Reading a minibinder interface through its mutants

Our starting design is an 89-residue minibinder that rests its first and second helices against a DUF3293 domain-containing protein from Enterobacterales.

Target sequence: MKKRDYHIIDPLIEPLVKTFNQCGFSTYASCQGHGWPVDYRKPYIAFISTTEHAGRLEQRLREDMESPLPKLNWGWMIGCGFNDAYQLCFSLRLCGHRRGYYRYWRPSIIHDFAVIEKMLLTEFGSHSSME

Starting binder: GKKVFDLSDKKMIKLVQDITKVLERSLSKEEQVRFMRTFFDILETAKSKEEFKRRFHRLLRSFSGLSKSDKRQLQEAMSEASGYNIVNN

Predicted starting complex, target first:
């Protein structure tokens, strides 16, 4: 749980941040990305969750990246580290991109926020994953 | 390999902005991504200006949500950025 919040949540990443929290990922910092080129200041979401949940999300992200027809425009990964209370924390971060031209097109990032949101709802949401 | 069009960052930014404006009014967000992925692939992989032109026209035809006027605007944007006549007769 966040002790202090210096940041207004950026509007374009806000739906994804909300979905993270709805799915049991406790977010405490985020950024939709800023500046030029599109990946100059990279988007991210920092969160606390179980290692199992973080690992399942990493698995889905990696499976998409390795797909012949990826849904994501960019490569994404889950990083980890310890906070000031020595608590294990995770982060959703860019790990690369598929083509240099995406750096000219910021909607490529915004699209990926929506894809990850759907991925979270499918994997961790309250609705049936299959019918 | 050397790309068929050697566009400056400034020209690429304007081109992508011009394309995006047309796509936003005519296509769903999912269609916009499919369009842009294919467009960037054509820019990266076309081996001649003539090949680029053929593949670009095929791209435009593959989206029923693009009006004739939309397609003309996209062709004009690409022509302006590249200095090569993309418009078909």
């Amino acid at each position: 749980m966040k002790k202090r919040d210096y940041h207004i949540i950026d509007p374009l990443i806000e739906p994804l941040v909300k979905t993270f929290n709805q799915c049991g990922f406790s977010t405490y910092a985020s950024c939709q990305g800023h500046g030029w080129p599109v990946d100059y200041r990279k988007p991210y979401i920092a969160f606390i969750s179980t290692t199992e949940h973080a690992g399942r999300l990493e698995q889905r992200l990696r499976e998409d990246m390795e797909s012949p027809l990826p849904k994501l425009n960019w490569g994404w990964m889950i990083g980890c580290g310890f906070n000031d209370a020595y608590q294990l924390c995770f982060s959703l971060r860019l790990c690369g991109h598929r083509r240099g031209y995406y750096r000219y097109w910021r909607p490529s990032i915004i699209h990926d926020f929506a894809v990850i949101e759907k991925m979270l709802l499918t994997e961790f949401g309250s609705h049936s994953s299959m019918e | 390999g050397k790309k068929v069009f050697d566009l400056s960052d400034k020209k690429m930014i304007k081109l992508v902005q011009d394309i995006t404006k047309v796509l936003e009014r005519s296509l769903s967000k999912e269609e916009q991504v499919r369009f842009m992925r294919t467009f960037f692939d054509i820019l990266e992989t076309a081996k001649s200006k003539e090949e680029f032109k053929r593949r670009f026209h095929r791209l435009l035809r593959s989206f029923s949500g693009l009006s004739k006027s939309d397609k003309r605007q996209l062709q004009e944007a690409m022509s302006e950025a590249s200095g090569y006549n993309i418009v078909n007769n």

Binder helix 1 meets the target's W36, Y101, Y104 and W105. Helix 2 shares target Y101 and W105 and also reaches R99, Y102, H111 and the stretch from P70 to N73. All structures and binding outcomes here come from a predictive model, not from measurement. Each mutant alters the binder and is compared with the reference, the best design so far, which is initially the starting design.

We begin with I13D and Q32K, which the model says greatly diminish binding. Binder I13 lies against target W36 and Y104, while Q32 only grazes target W105. The mutant cannot be placed reliably, so its contacts are unknown. A charged aspartate may be costly where a hydrocarbon meets aromatic rings, though Q32K could contribute. The reference stays.

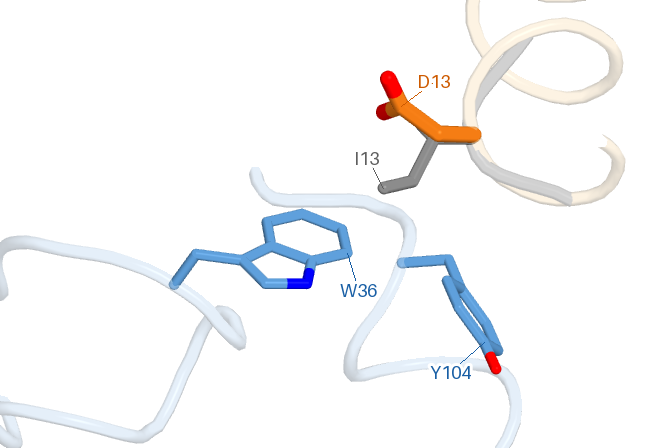
I13D, overlaid on the earlier design's pose near target W36 and Y104, with the old side chain gray, the new one orange and target residues blue. The close-ups each come from a single predicted structure, whose polar contacts are dashed; only those that persist from model to model count as bonds in the text.

After V33F and R37N, the predicted affinity is higher. Binder F33 keeps valine's contacts with target W105 and H111 and adds S108. The long R37 reaches target P70 through N73 and Y102; the shorter N37 instead hydrogen bonds to R99 and Y102. Binder Q17 also gains contact with target W36, and binder F40 with target R99. Fuller packing and redirected hydrogen bonds may both help. This mutant becomes the reference.

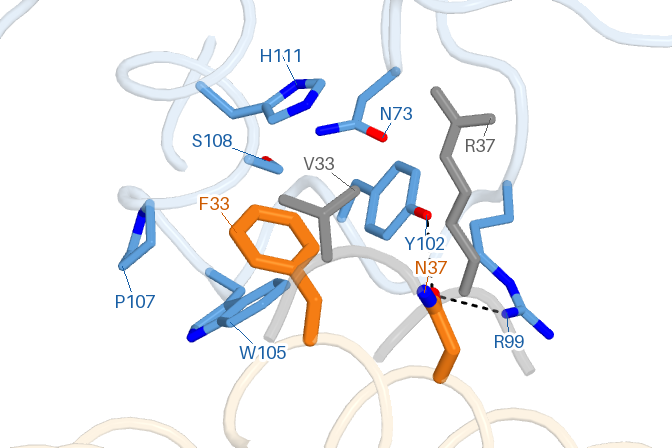
R37N and V33F among target N73, R99, Y102, W105, S108 and H111.

The short version for F40L with L43N: likely much worse binding. In the reference, binder F40 nestles among target R99, Y101, Y102 and W105, and L43 leans on Y101. No dependable pose emerges for the mutant. Removing a ring while making its neighbor polar plausibly undermines this hydrophobic patch.

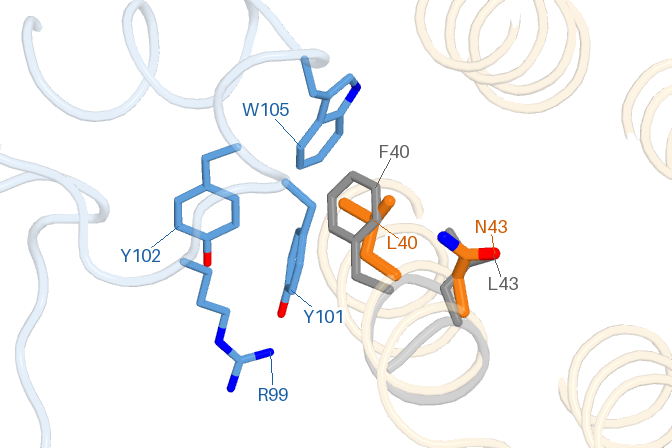
F40L and L43N beside target R99, Y101, Y102 and W105.

Were the binder to take on D9E and D41Y, the expected result would be a large loss of binding. Binder E9 still touches target Y104 and adds P37 and a salt bridge to R103, but lacks aspartate's hydrogen bond to Y104. Binder Y41 gives up the salt bridge to target R99 without finding a steady partner, and binder F40 and E44 lose R99 too. The new charge pair apparently cannot repay these losses.

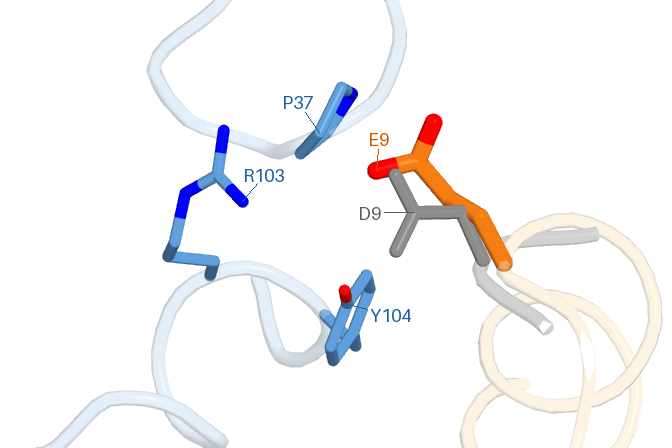
D9E near target P37, R103 and Y104.

For F40L with E44K, the computed call is strongly unfavorable. Binder E44 pairs with target R99 and touches Y101, so lysine would put like charges together, just as the ring at binder position 40 disappears. The model finds no trustworthy pose, and either mutation could be responsible.

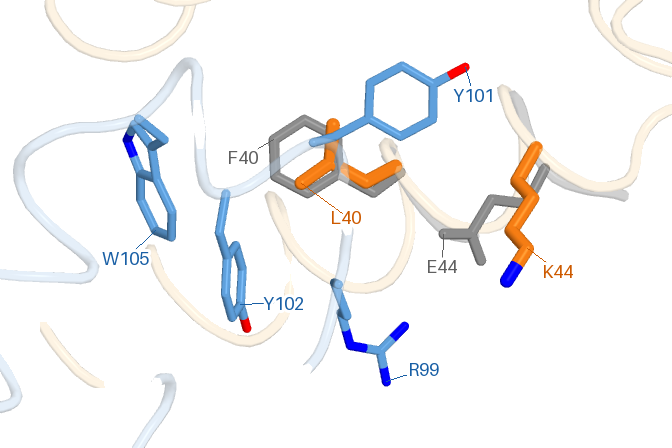
F40L and E44K with target R99, Y101, Y102 and W105.

Now take Q17E and F33Q, whose predicted effect is a looser hold. Binder E17 only brushes target W36, against which glutamine rests. Binder Q33 keeps target W105 and H111 and hydrogen bonds to N73, but loses S108, while binder N37 loses a hydrogen bond to target R99. More polar side chains may suit these aromatic surfaces less well.

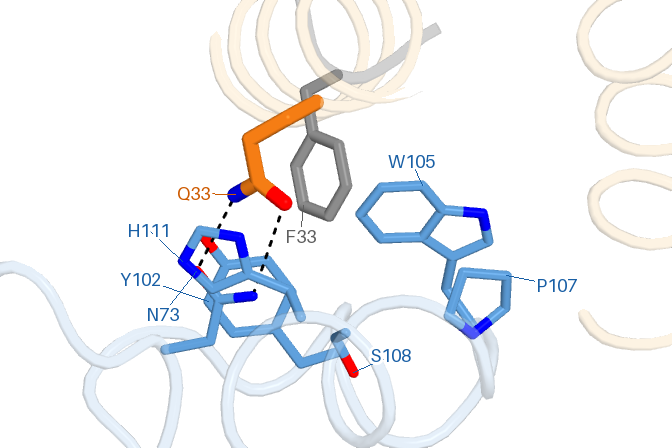
F33Q near target N73, W105, S108 and H111.

According to the model, N37L with F40A sharply weakens binding. Leucine's side chain cannot make the hydrogen bonds that binder N37 offers target R99 and Y102, and alanine would leave most of the space of binder F40 empty. With no credible pose for the mutant, both explanations remain inferences.

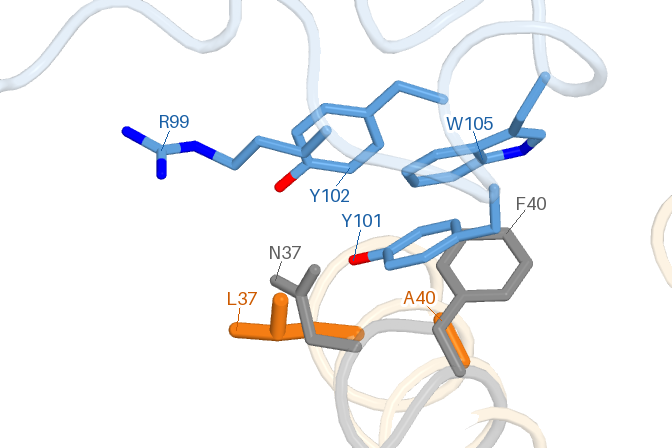
F40A and N37L facing target R99, Y101, Y102 and W105.

With Q32M and N37W, the modelled affinity is far lower. Binder M32 sits more fully against target W105 than glutamine does. Binder W37 retains a backbone hydrogen bond with target R99, but otherwise only presses against R99 and Y102, and binder Q17 loses target W36. Bulk seems a poor substitute for asparagine's hydrogen bonds.

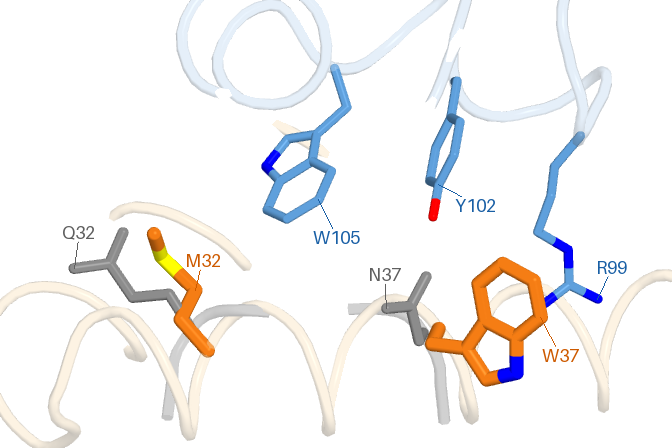
N37W and Q32M beside target R99, Y102 and W105.

For I13V with F40L, the forecast is much weaker binding. Both mutations look conservative, yet they trim the binder's contact surface at target W36 and Y104 and at the cluster around target Y101. The pose is again uncertain. Every mutant carrying F40L has fared this way, which casts suspicion on it, although it never appears alone.

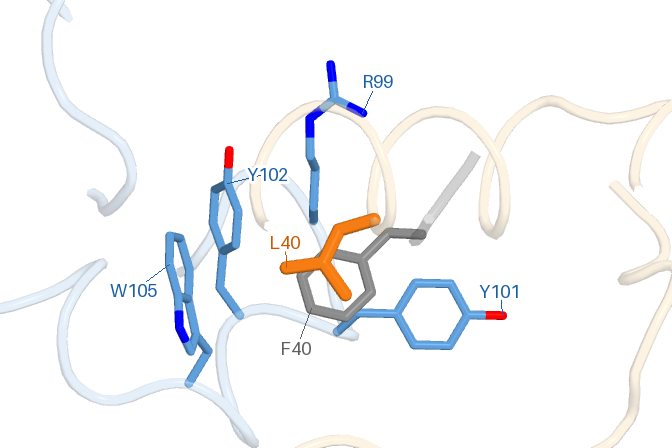
F40L among target R99, Y101, Y102 and W105.

Giving the binder I13F and D41E is predicted to cost some binding. Binder F13 keeps target W36 but loses Y104. Binder E41 has aspartate's charge, yet scarcely reaches target R99 and forms no salt bridge; binder N37 also loses a hydrogen bond to that arginine. Matching the chemical class is seemingly insufficient when shape or length differs.

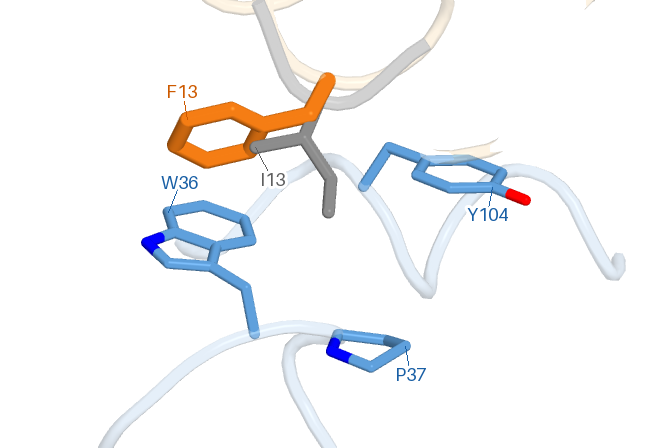
I13F near target W36, P37 and Y104.

On Q32M with D41G, the model's verdict is unfavorable. Methionine again settles against target W105, but glycine removes the salt bridge to target R99, and binder F40 loses that residue too. This loss is smaller than with Q32M and N37W, hinting that tryptophan contributes to the earlier drop.

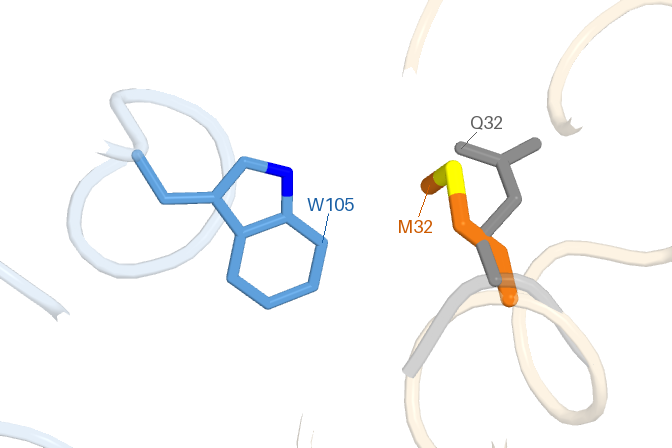
Q32M beside target W105.

Combine I13V with N37W, and the computed hold is much looser. Binder V13 still meets target W36 but no longer Y104. Binder W37 again leans on target R99 and Y102, keeping only the backbone hydrogen bond. Either sacrifice could explain the drop.

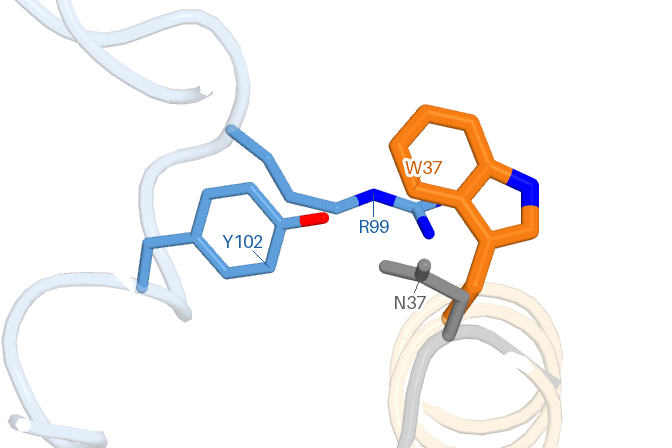
N37W against target R99 and Y102.

By the model's account, L43I with E44L greatly reduces binding. Both new side chains still touch target Y101, but leucine cannot replace the salt bridge from binder E44 to target R99. That arginine also loses a hydrogen bond from binder N37, contact with F40 and the salt bridge from D41. The interactions around it appear to depend on one another.

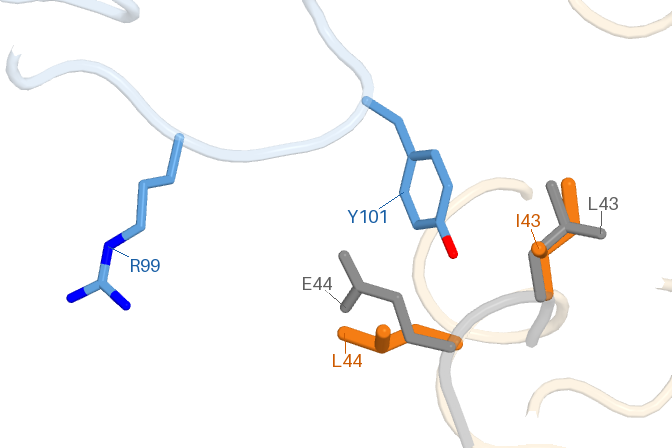
E44L and L43I near target R99 and Y101.

After Q17L and F40Y, the expected affinity is much lower. Binder Q17 adjoins target W36, and F40 sits within the target's aromatic cluster. The mutant has no reliable pose. Tyrosine preserves the ring, but its hydroxyl may find neither room nor a partner; Q17L may also contribute.

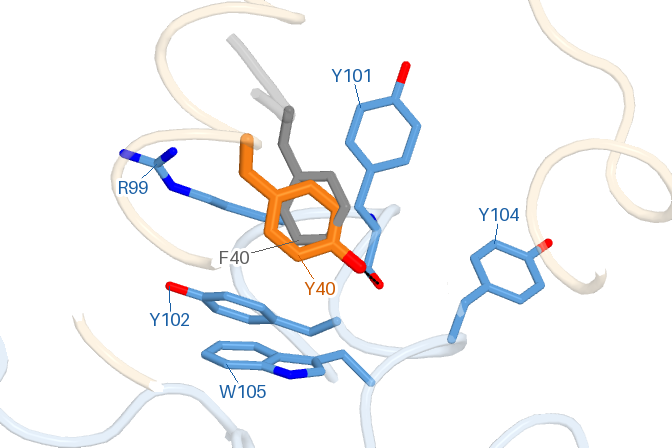
F40Y among target R99, Y101, Y102, Y104 and W105.

The outlook for D9M with I13Q is likely far worse binding. Binder M9 touches target W36 and P37 instead of hydrogen bonding to Y104, and binder Q13 keeps only W36. Both positions thus release target Y104, a plausible cause. Binder Q17 also loses target W36, and binder F40 loses target R99.

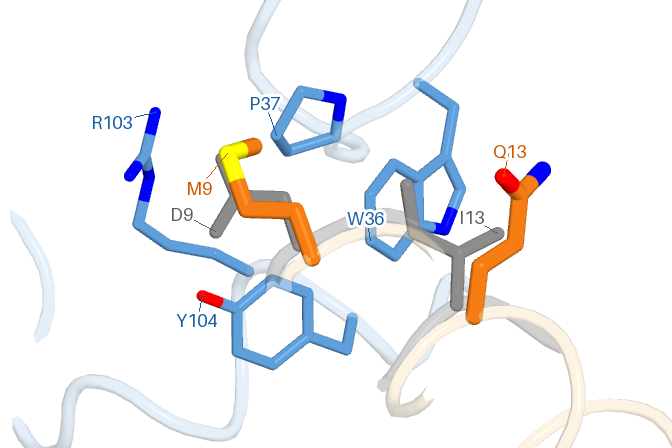
D9M and I13Q near target W36, P37, R103 and Y104.

If the binder carried Q17I and L43T, the predicted result would be a large loss of binding. Binder I17 still meets target W36, and binder T43 still meets target Y101, so the contacts do not explain the outcome. Threonine may simply cover the ring less well than leucine.

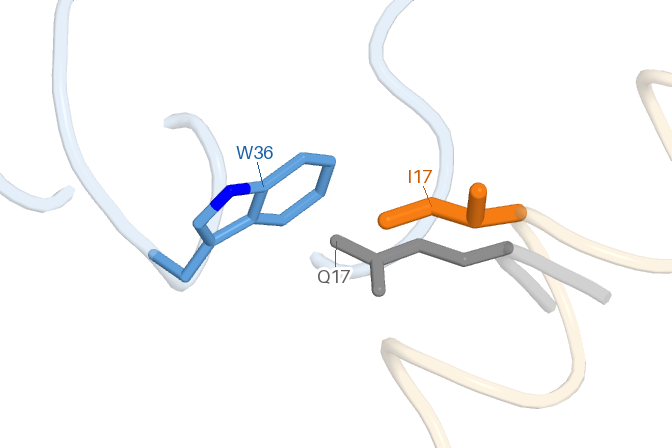
Q17I beside target W36.

For V16F with F33L, the model's call is favorable. Binder F16 keeps valine's contacts with target Y104 and W105 and extends to Y101. Binder L33 holds target W105 and H111 but gives up S108, and binder Q17 loses target W36. The larger ring at position 16 plausibly fills space among the target's aromatics, though its effect is not isolated. This mutant becomes the reference, retaining N37.

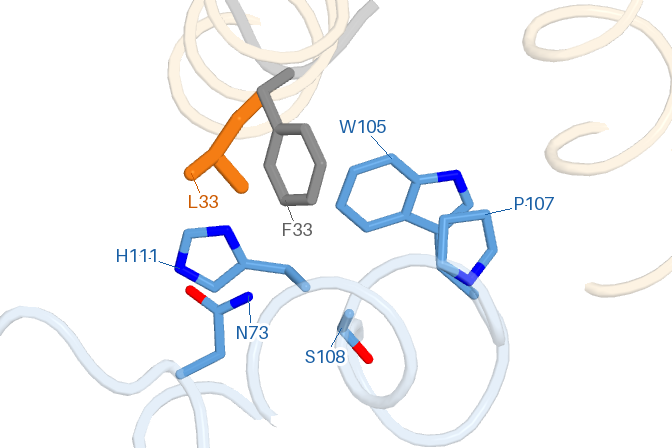
F33L near target N73, W105, S108 and H111.

Consider L33I and F40N: the modelled hold is far looser. Binder I33 keeps leucine's partners, target W105 and H111, whereas N40 retains only target Y101 from phenylalanine's set. Binder M12 and L43 lose target Y101, and binder N37 gains a hydrogen bond to it while losing the backbone bond with target R99. A small amide probably cannot support this patch as the ring does.

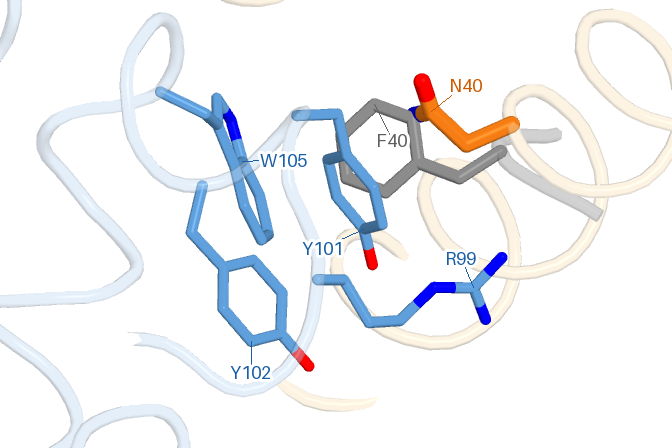
F40N with target R99, Y101, Y102 and W105.

The model suggests that K3R with M36Q greatly diminishes binding. In a binder loop, R3 touches and hydrogen bonds to target Y101, which lysine only skims in the reference. Binder Q36 stays against target W105, but binder F16 loses that tryptophan. Replacing methionine with a polar amide may unsettle the packing there, outweighing the added bond.

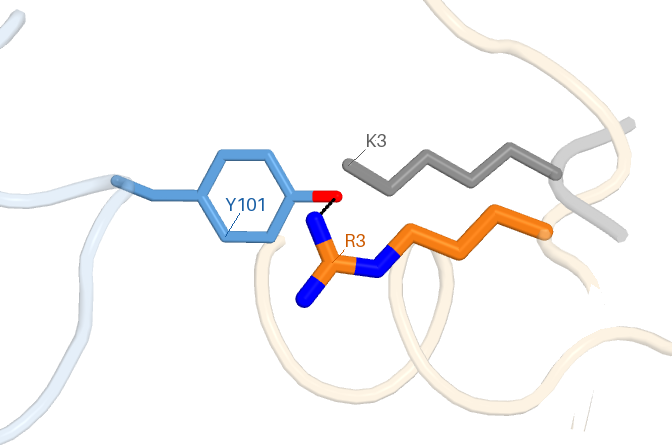
K3R beside target Y101.

The best design overall is therefore the mutant that introduces V16F and F33L. Relative to the start it carries V16F, V33L and R37N, and it is predicted to bind far better, with a confidently modelled interface.

Final binder: GKKVFDLSDKKMIKLFQDITKVLERSLSKEEQLRFMNTFFDILETAKSKEEFKRRFHRLLRSFSGLSKSDKRQLQEAMSEASGYNIVNN

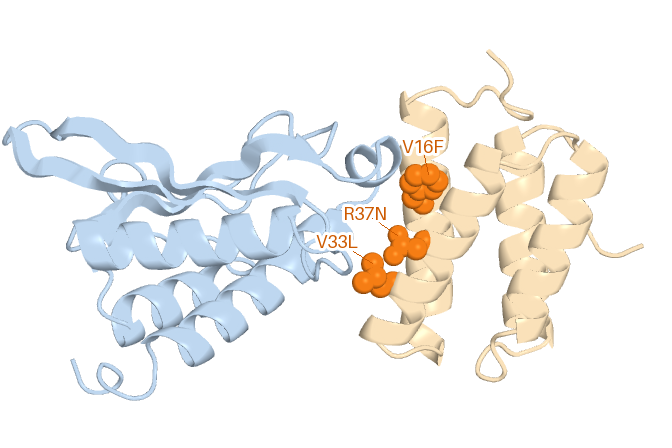
The whole final complex, with the target pale blue, the binder pale orange and side chains that differ from the start as orange spheres.

What does this target want? Since mutations come in pairs, preferences at single positions are inferences. The predictions favor hydrophobic coverage of target Y101, Y102, Y104 and W105, centered on binder F40 and F16 and supported by M12, M36 and L43. At binder position 33, leucine or phenylalanine serves against target W105 and H111. Binder I13 spans target W36 and Y104, while binder D9 and T20 hydrogen bond to target Y104 and W105, respectively.

Around target R99, the predictions favor precisely placed polar groups: asparagine at binder position 37, aspartate at 41 and glutamate at 44. They argue against replacing binder F40 or I13, even conservatively, against making the hydrophobic patch polar, and against trading the bonds to target R99 for bulk or a new contact elsewhere.